The target is manganese catalase from the Terrabacteria group.

Target sequence: MYAKKLQEILGGQFGEISVAMQYLFQGWNARGDERYKDLIMDTGTEELGHVEMISTMIARLLDDAPVNEQEKAAEDPVIGAIMGGMNPHHAIVSGLGAMPENSTGVPWSGGYIVASGNLITDLRANLNAESQGRLQVARLYEMTDDRGVKEMLSLRGIRCIKTNGLLLSRN

Starting binder: HHLLDFFVAQYRKFLDLVVKIADIYEPDPNSPAMKRIDELEKEFDRIAKSDESAEKIIQKITEVLDEVIDVLEKLVKASENN

Folding the sequences together gives this model.
């Protein structure tokens, strides 16, 4: 179950791949007054660092020991994927590593993003996508009674903040 | 919530991006539009520090940032008419 949530944050409709690609294609598709183009492209390039960061976290966490007894039984990659609700194809193809897919193994799609070439339209789309994804994660954290799931969500947040700070400091 | 801190930091990056774009269209920091953006930045900071739920903070920040985009839209339209 825990790897399924990280895959949604990576390759889901409002995940980090969508955020990065949306900025990049908005920059490439900009039309008319293009003075802002470099700012959009720079933001998109920075968001690729977030894709790397979350993908690295997925790979490392799949190598770590389980946090509870149910996760100990899921240490077998194939059985763990089946019991966690992960697509068995994902487990076989990736060895339970990171893939550009959502939590159920649906490939990331370019249909998830908006890059109309209009600055205002594209910025509104970016804000909406960011808030939709964050609201989903916040609701899941508040609604779950599973202490192991809550700890996983909190731990991912802590690791993301630390890694993101390191990446930013290297500019 | 450490997760909420991460989200707020990401929203701040979006706000900074929009403000940088607005500066391109309106370089005078004392214009009414840029003063309104200053007010909205202060409102963002108040919401980010508030003792409200994560869902409420996300909702209120989204509203503030949407209004910042409204100000930018007016600046862009004004530049098209000149």
């Amino acid at each position: 179950m825990y790897a399924k949530k990280l895959q949604e944050i990576l390759g889901g409709q409002f995940g980090e791949i969508s955020v990065a690609m949306q900025y990049l294609f908005q920059g490439w598709n900009a039309r008319g007054d293009e003075r802002y183009k470099d700012l959009i492209m720079d933001t998109g390039t920075e968001e690729l660092g977030h894709v790397e960061m979350i993908s690295t976290m997925i790979a490392r966490l799949l190598d770590d020991a389980p946090v509870n007894e149910q996760e100990k039984a899921a240490e077998d990659p194939v059985i763990g994927a089946i019991m966690g609700g992960m697509n068995p194809h994902h487990a076989i193809v990736s060895g339970l590593g990171a893939m550009p897919e959502n939590s159920t193994g649906v490939p990331w799609s370019g249909g998830y993003i908006v890059a109309s070439g209009n600055l205002i339209t594209d910025l509104r789309a970016n804000l909406n996508a960011e808030s939709q994804g964050r609201l989903q994660v916040a609701r899941l954290y508040e609604m779950t009674d599973d202490r192991g799931v809550k700890e996983m969500l909190s731990l991912r947040g802590i690791r993301c903040i630390k890694t993101n700070g390191l990446l930013l400091s290297r500019n | 919530h450490h997760l909420l801190d991460f989200f707020v930091a990401q929203y701040r990056k979006f706000l900074d991006l929009v403000v940088k774009i607005a500066d391109i269209y309106e370089p005078d920091p004392n214009s009414p539009a840029m003063k309104r953006i200053d007010e909205l930045e202060k409102e963002f900071d108040r919401i980010a520090k508030s003792d409200e739920s994560a869902e409420k903070i996300i909702q209120k920040i989204t509203e503030v940032l949407d209004e910042v985009i409204d100000v930018l839209e007016k600046l862009v339209k004004a530049s098209e008419n000149n």

All structures and binding effects described here are inferred by computation, not observed in experiments.

## Position 14

The first mutant is F14M, in the binder's first helix, where phenylalanine rests against target L123 and L127. Predicted affinity stands below that of the starting design, which remains the incumbent. Methionine keeps L127 and reaches N126 and E130 but leaves L123, so a flexible chain probably fills this hydrophobic patch less well than a ring.

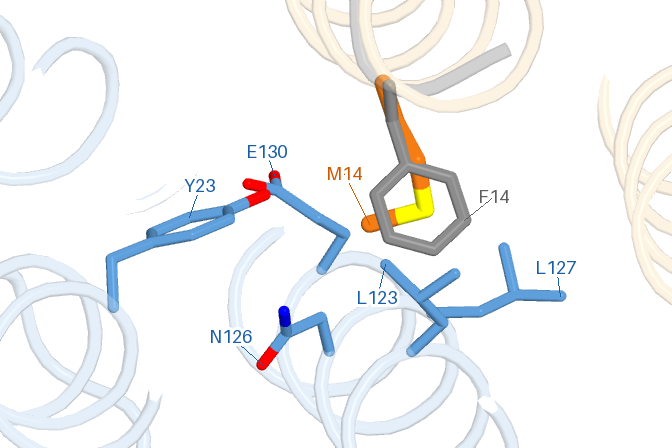
F14M near target L123, N126, L127 and E130, with the old side chain gray, the new one orange and target residues blue. Here and below, any dashes link polar atoms that lie close in one sampled model; the text goes by what most predictions agree on, which may be fewer bonds.

## Positions 7, 10, 16 and 73

This mutant combines F7V, Q10R, D16N and E73L. Binder F7 lies on target R134 and V137, Q10 hydrogen-bonds to H50, D16 has no lasting contact, and E73, in the third helix, touches I120 and pairs with R124.

Next to the incumbent, the mutant is predicted to bind better, and all four substitutions carry forward. R10 forms salt bridges with target E16, E47 and E130, despite the like charge of nearby R134. V7 gives up V137, L73 keeps only I120, and N16 stays free. Charge pairing at R10 is the likeliest gain, though it is not isolated.

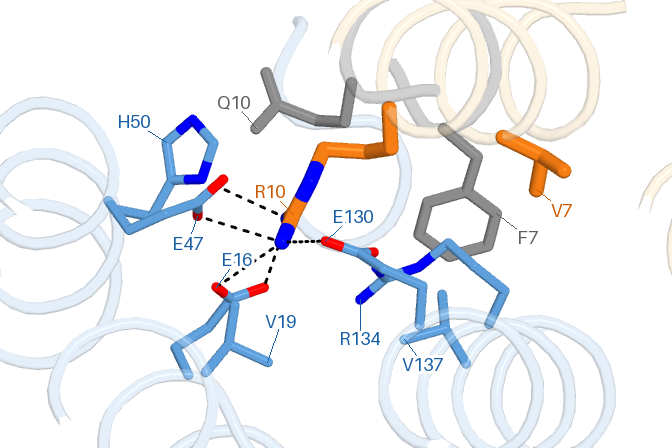
Q10R and F7V with target E16, E47, H50, E130, R134 and V137.

## Position 17

L17F enlarges a first-helix leucine nestled against target Y23, L39 and T43. Benchmarked against the incumbent, it ranks lower for predicted binding. The ring trades T43 for I40 and L123, while binder F14 loses L123 and V7 loses R134. The extra bulk may unsettle neighboring packing.

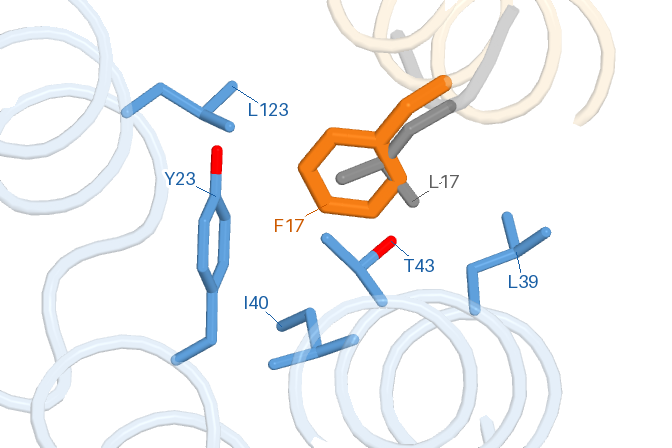
L17F among target Y23, L39, I40, T43 and L123.

## Positions 7, 10, 65 and 70

Next come V7M, R10Y, L65N and D70N. Binder V7 touches target R134, R10 engages the glutamate cluster, and in the third helix L65 meets L127 while D70 pairs with R124.

Modelled affinity falls far below the incumbent's. M7 and N65 keep their partners, but Y10 has no salt bridges, N70 only hydrogen-bonds to R124, and binder I58 leaves target S131 and R134. Lost charge pairing and a polar residue against L127 could both contribute.

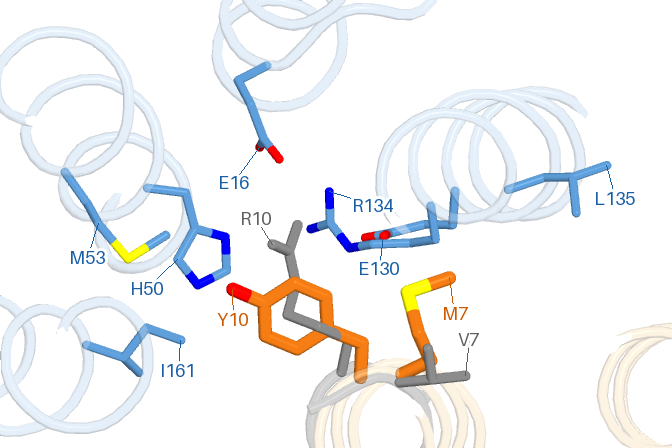
R10Y and V7M near target E16, H50, E130 and R134.

## Positions 3, 55, 65 and 73

Here the substitutions are L3P, E55N, L65W and L73M. Binder L3 sits on target A138 and Y141, E55 touches L135 and pairs with R139, L65 meets L127, and L73 meets I120.

This mutant is expected to bind much worse than the incumbent. P3 keeps only Y141 and N55 hardly reaches its partners, while W65 and M73 retain theirs. The missing salt bridge, proline in a helix and tryptophan's bulk are all plausible causes.

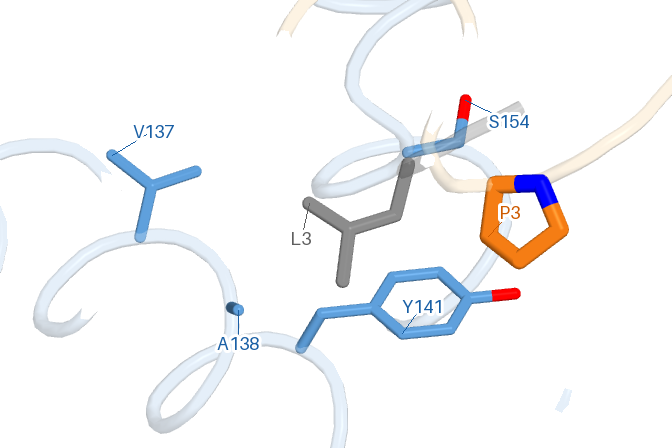
L3P beside target V137, A138, Y141 and S154.

## Position 3

L3V shortens the binder leucine lying on target A138 and Y141. It ranks about equal to the incumbent for predicted binding and is not adopted. Valine reaches both partners, so leucine's extra length seems unnecessary.

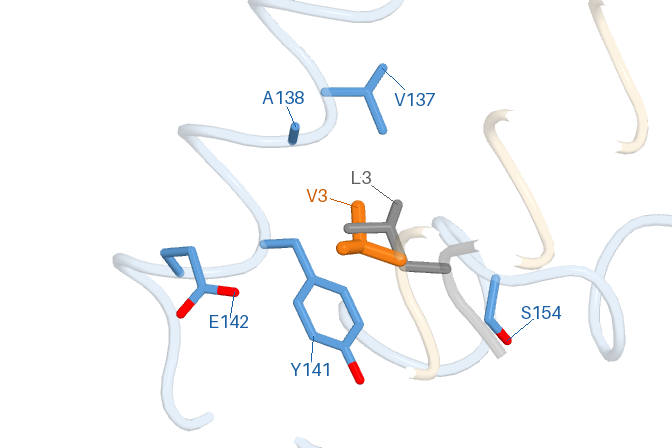
L3V beside target V137, A138 and Y141.

## Positions 3, 11, 69 and 72

This mutant carries L3D, Y11L, I69L and L72I. Binder L3 touches target A138 and Y141; Y11 lies against L127, S131 and R134, hydrogen-bonding to S131; I69 spans I120, L123, R124 and L127; and L72 touches I120.

Computed affinity is roughly level with that of the incumbent, which stays. D3 keeps Y141, L11 lies on E130 and R134 without the hydrogen bond, L69 loses I120, and I72 retains it. These positions appear forgiving, although opposing effects could cancel.

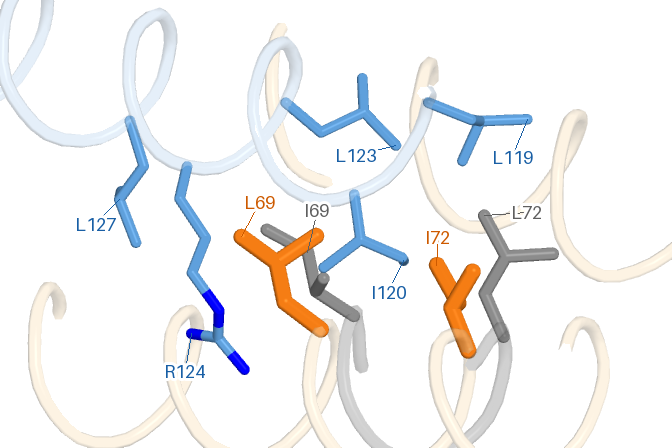
I69L and L72I facing target I120, L123, R124 and L127.

## Positions 2, 55, 62 and 65

H2Q is joined by E55Y, T62F and L65Y. Binder H2 grazes target S154, E55 engages L135 and R139, T62 hydrogen-bonds to S131, and both T62 and L65 touch L127.

The mutant is predicted to bind far worse than the incumbent. It cannot be placed reliably on the target, so its contacts are unknown. Three new aromatic rings along the third helix may simply not fit.

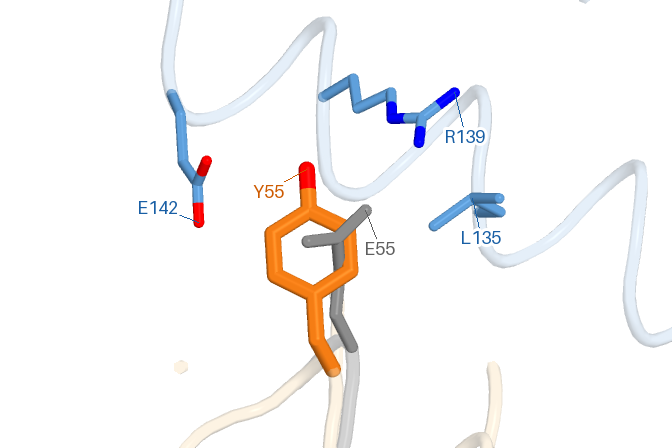
E55Y near target L135, R139 and E142, with the mutant laid onto the earlier design's pose.

## Position 65

L65V trims the third-helix leucine that meets target L127. Against the incumbent, it ranks far lower for predicted binding. Valine still touches L127, but binder Y11 loses its hydrogen bond to S131, and I58 leaves S131 and R134.

Leucine's shape may help seat the helices, a job poorly suited to a shorter, beta-branched side chain. The earlier asparagine, tryptophan and tyrosine mutants fit that reading, but only this one isolates the position.

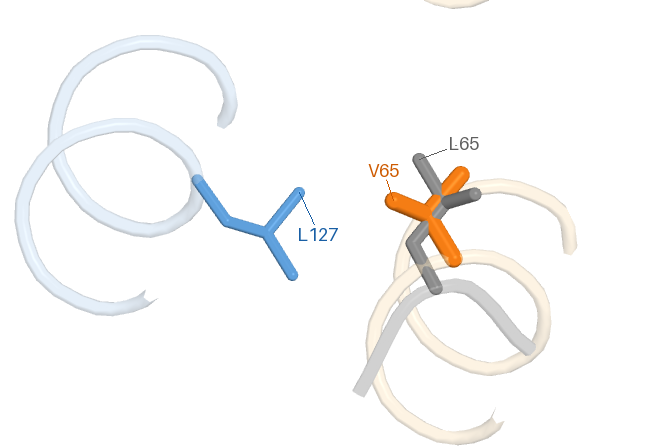
L65V opposite target L127.

## Position 6

F6Y adds a hydroxyl to a first-helix ring lying against target R134 and L155. Predicted affinity rises above the incumbent's, and Y6 carries forward. Tyrosine keeps the same partners, while binder Y11 loses R134. The contacts do not explain the gain, though a more polar ring may suit an arginine neighbor.

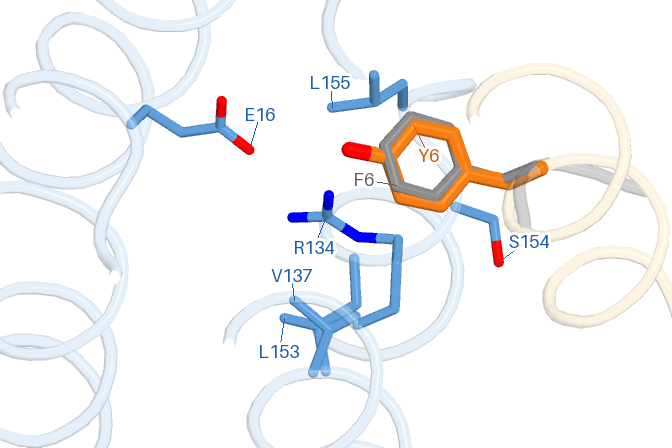
F6Y near target E16, R134, V137 and L155.

## Positions 10, 11, 54 and 73

The next set is R10K, Y11F, A54V and L73E. Binder R10 pairs with target E16, E47 and E130; Y11 touches L127 and E130 and hydrogen-bonds to S131; A54 brushes A138; and L73 meets I120.

Mutant and incumbent are expected to bind about equally well, so nothing is adopted. K10 preserves the salt bridges, F11 packs without the hydrogen bond, V54 remains marginal, and E73 restores pairing with R124. Positive charge at position 10 seems more important than which residue supplies it.

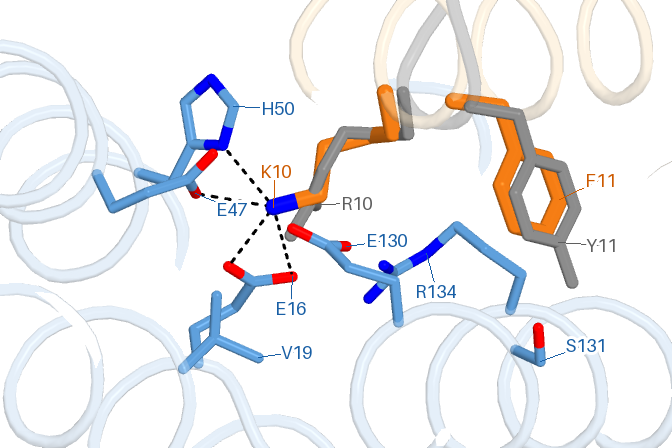
R10K and Y11F with target E16, E47, H50, E130, S131 and R134.

## Positions 11, 20, 24 and 58

This mutant combines Y11R, K20Y, I24M and I58V. Binder Y11 lies on target L127, E130 and S131, K20 on L39, I24 on R35 and Y36, and I58 on S131 and R134.

It ranks far below the incumbent for computed binding, and no dependable bound arrangement emerges. Arginine might be repelled by target R134 where leucine and phenylalanine were accommodated, but the other substitutions could equally be responsible.

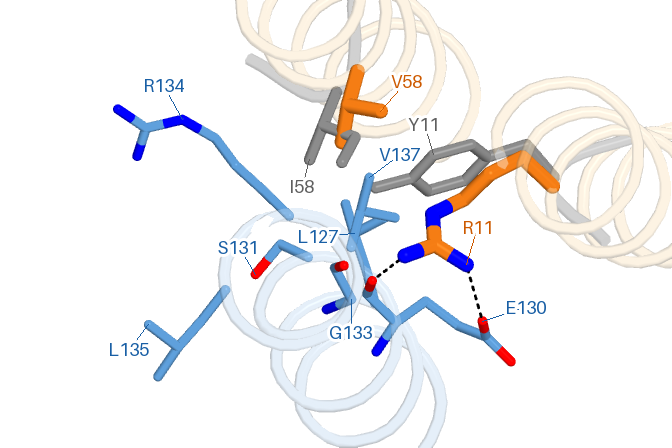
Y11R and I58V near target L127, E130, S131 and R134.

## Positions 10, 13, 21 and 62

Here R10L accompanies K13A, I21V and T62A. Binder R10 pairs with the glutamate cluster and K13 with target E46; I21 touches Y36, L119 and L123; and T62 touches L127 and hydrogen-bonds to S131.

Predicted affinity stands far below the incumbent's. L10 touches only R134, A13 disengages, V21 loses L123, and A62 forfeits the hydrogen bond. Binder I58 again leaves S131 and R134. Stripping the salt bridges probably matters, though the lost packing may too.

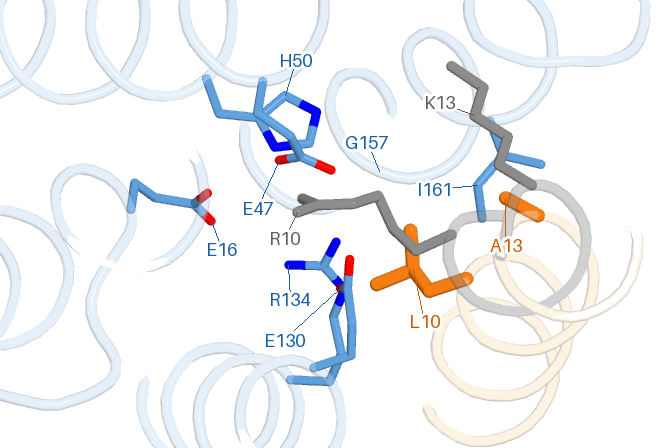
R10L and K13A near target E16, E47, H50, E130 and R134.

## Positions 20, 21, 69 and 73

The substitutions are K20Y, I21M, I69A and L73Y. Binder K20 touches target L39; I21 meets Y36, L119 and L123; I69 spans I120, L123, R124 and L127; and L73 meets I120.

Next to the incumbent, this mutant is modelled as binding much worse, and its position on the target is uncertain. Alanine may leave a hollow that isoleucine or leucine fills, but K20Y also appeared in another poorly ranked mutant, so the cause is unresolved.

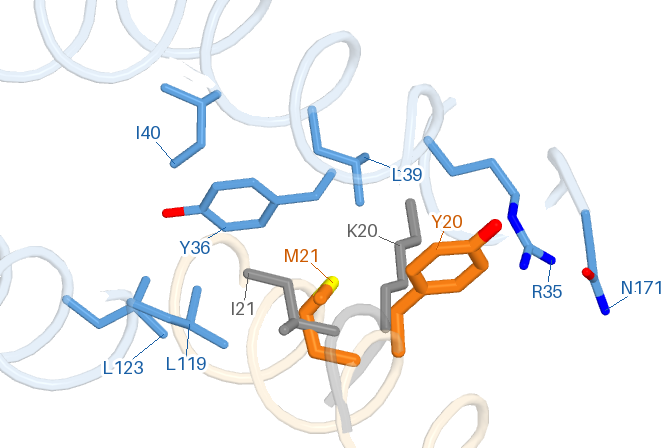
I21M and K20Y near target Y36, L39, L119 and L123.

## Position 3 again

L3F puts a ring where the binder's leucine meets target A138 and Y141. It ranks about even with the incumbent for predicted binding and is not kept. Phenylalanine also reaches V137, L153 and S154, so broader contact at this edge apparently adds little.

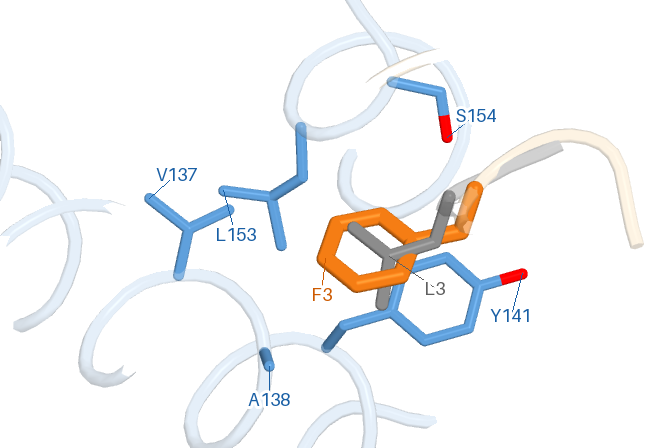
L3F among target V137, A138, Y141, L153 and S154.

## Position 24

I24W enlarges a residue near the end of the binder's first helix, against target R35 and Y36. Expected affinity is about level with the incumbent's, and isoleucine stays. W24 and binder I21 both gain target L39, but L17 loses Y23, I21 loses L123, and Y25 loses L119. The gains and losses may offset each other.

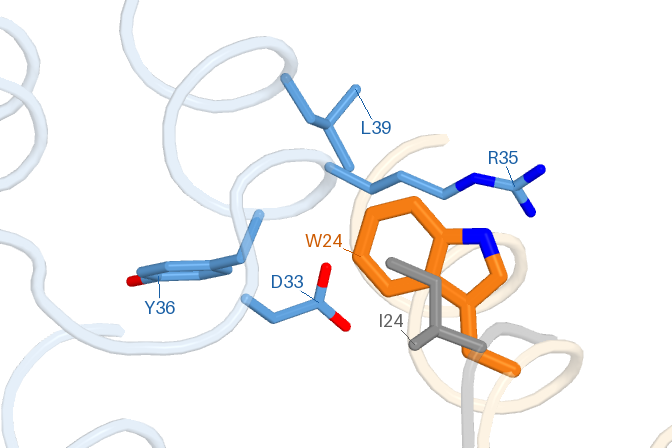
I24W beside target D33, R35, Y36 and L39.

## Position 20

K20E reverses the charge of the binder residue lying on target L39. The mutant is predicted to bind about as well as the incumbent, which is retained. Glutamate still touches L39, suggesting that this contact uses the side chain's hydrocarbon stem rather than its charge.

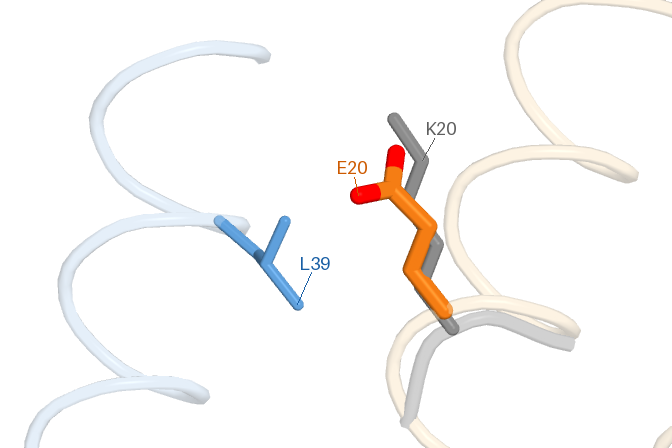
K20E against target L39.

## What the target wants

The best design overall carries F6Y, F7V, Q10R, D16N and E73L, and is predicted to bind better than the starting design, with a confidently modelled interface.

Final binder: HHLLDYVVARYRKFLNLVVKIADIYEPDPNSPAMKRIDELEKEFDRIAKSDESAEKIIQKITEVLDEVIDVLLKLVKASENN

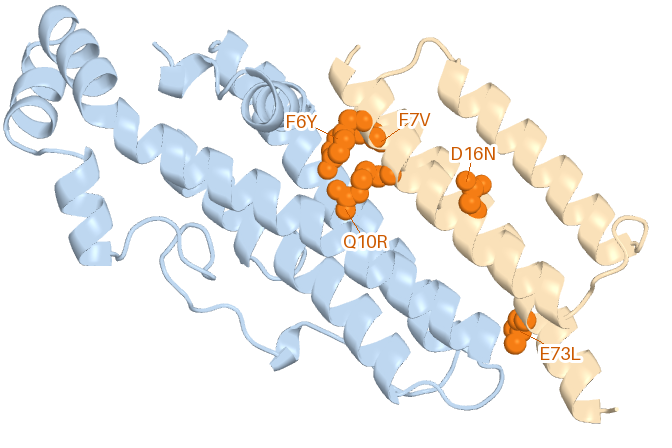
The final complex, with the target pale blue, the binder pale orange and side chains that differ from the start as orange spheres.

The predictions favor a hydrophobic face built from the binder's first and third helices. Single substitutions support phenylalanine at 14 against target L123 and L127, leucine at 17 against Y23, L39 and T43, leucine at 65 against L127, and tyrosine at 6 against R134 and L155. Binder I21, I58 and I69 extend this face, though none is tested alone.

Combined substitutions suggest arginine or lysine at 10, facing target E16, E47 and E130. They also argue, less directly, for keeping binder K13 opposite E46, E55 opposite R139, T62 beside S131 and D70 opposite R124. Positions 3, 20 and 24 allow some variety, and position 11 appears to accept a hydrophobic side chain without its hydroxyl.

The predictions disfavor methionine at 14, phenylalanine at 17 and especially valine at 65, along with combinations that strip salt bridges or crowd the third helix with aromatic rings.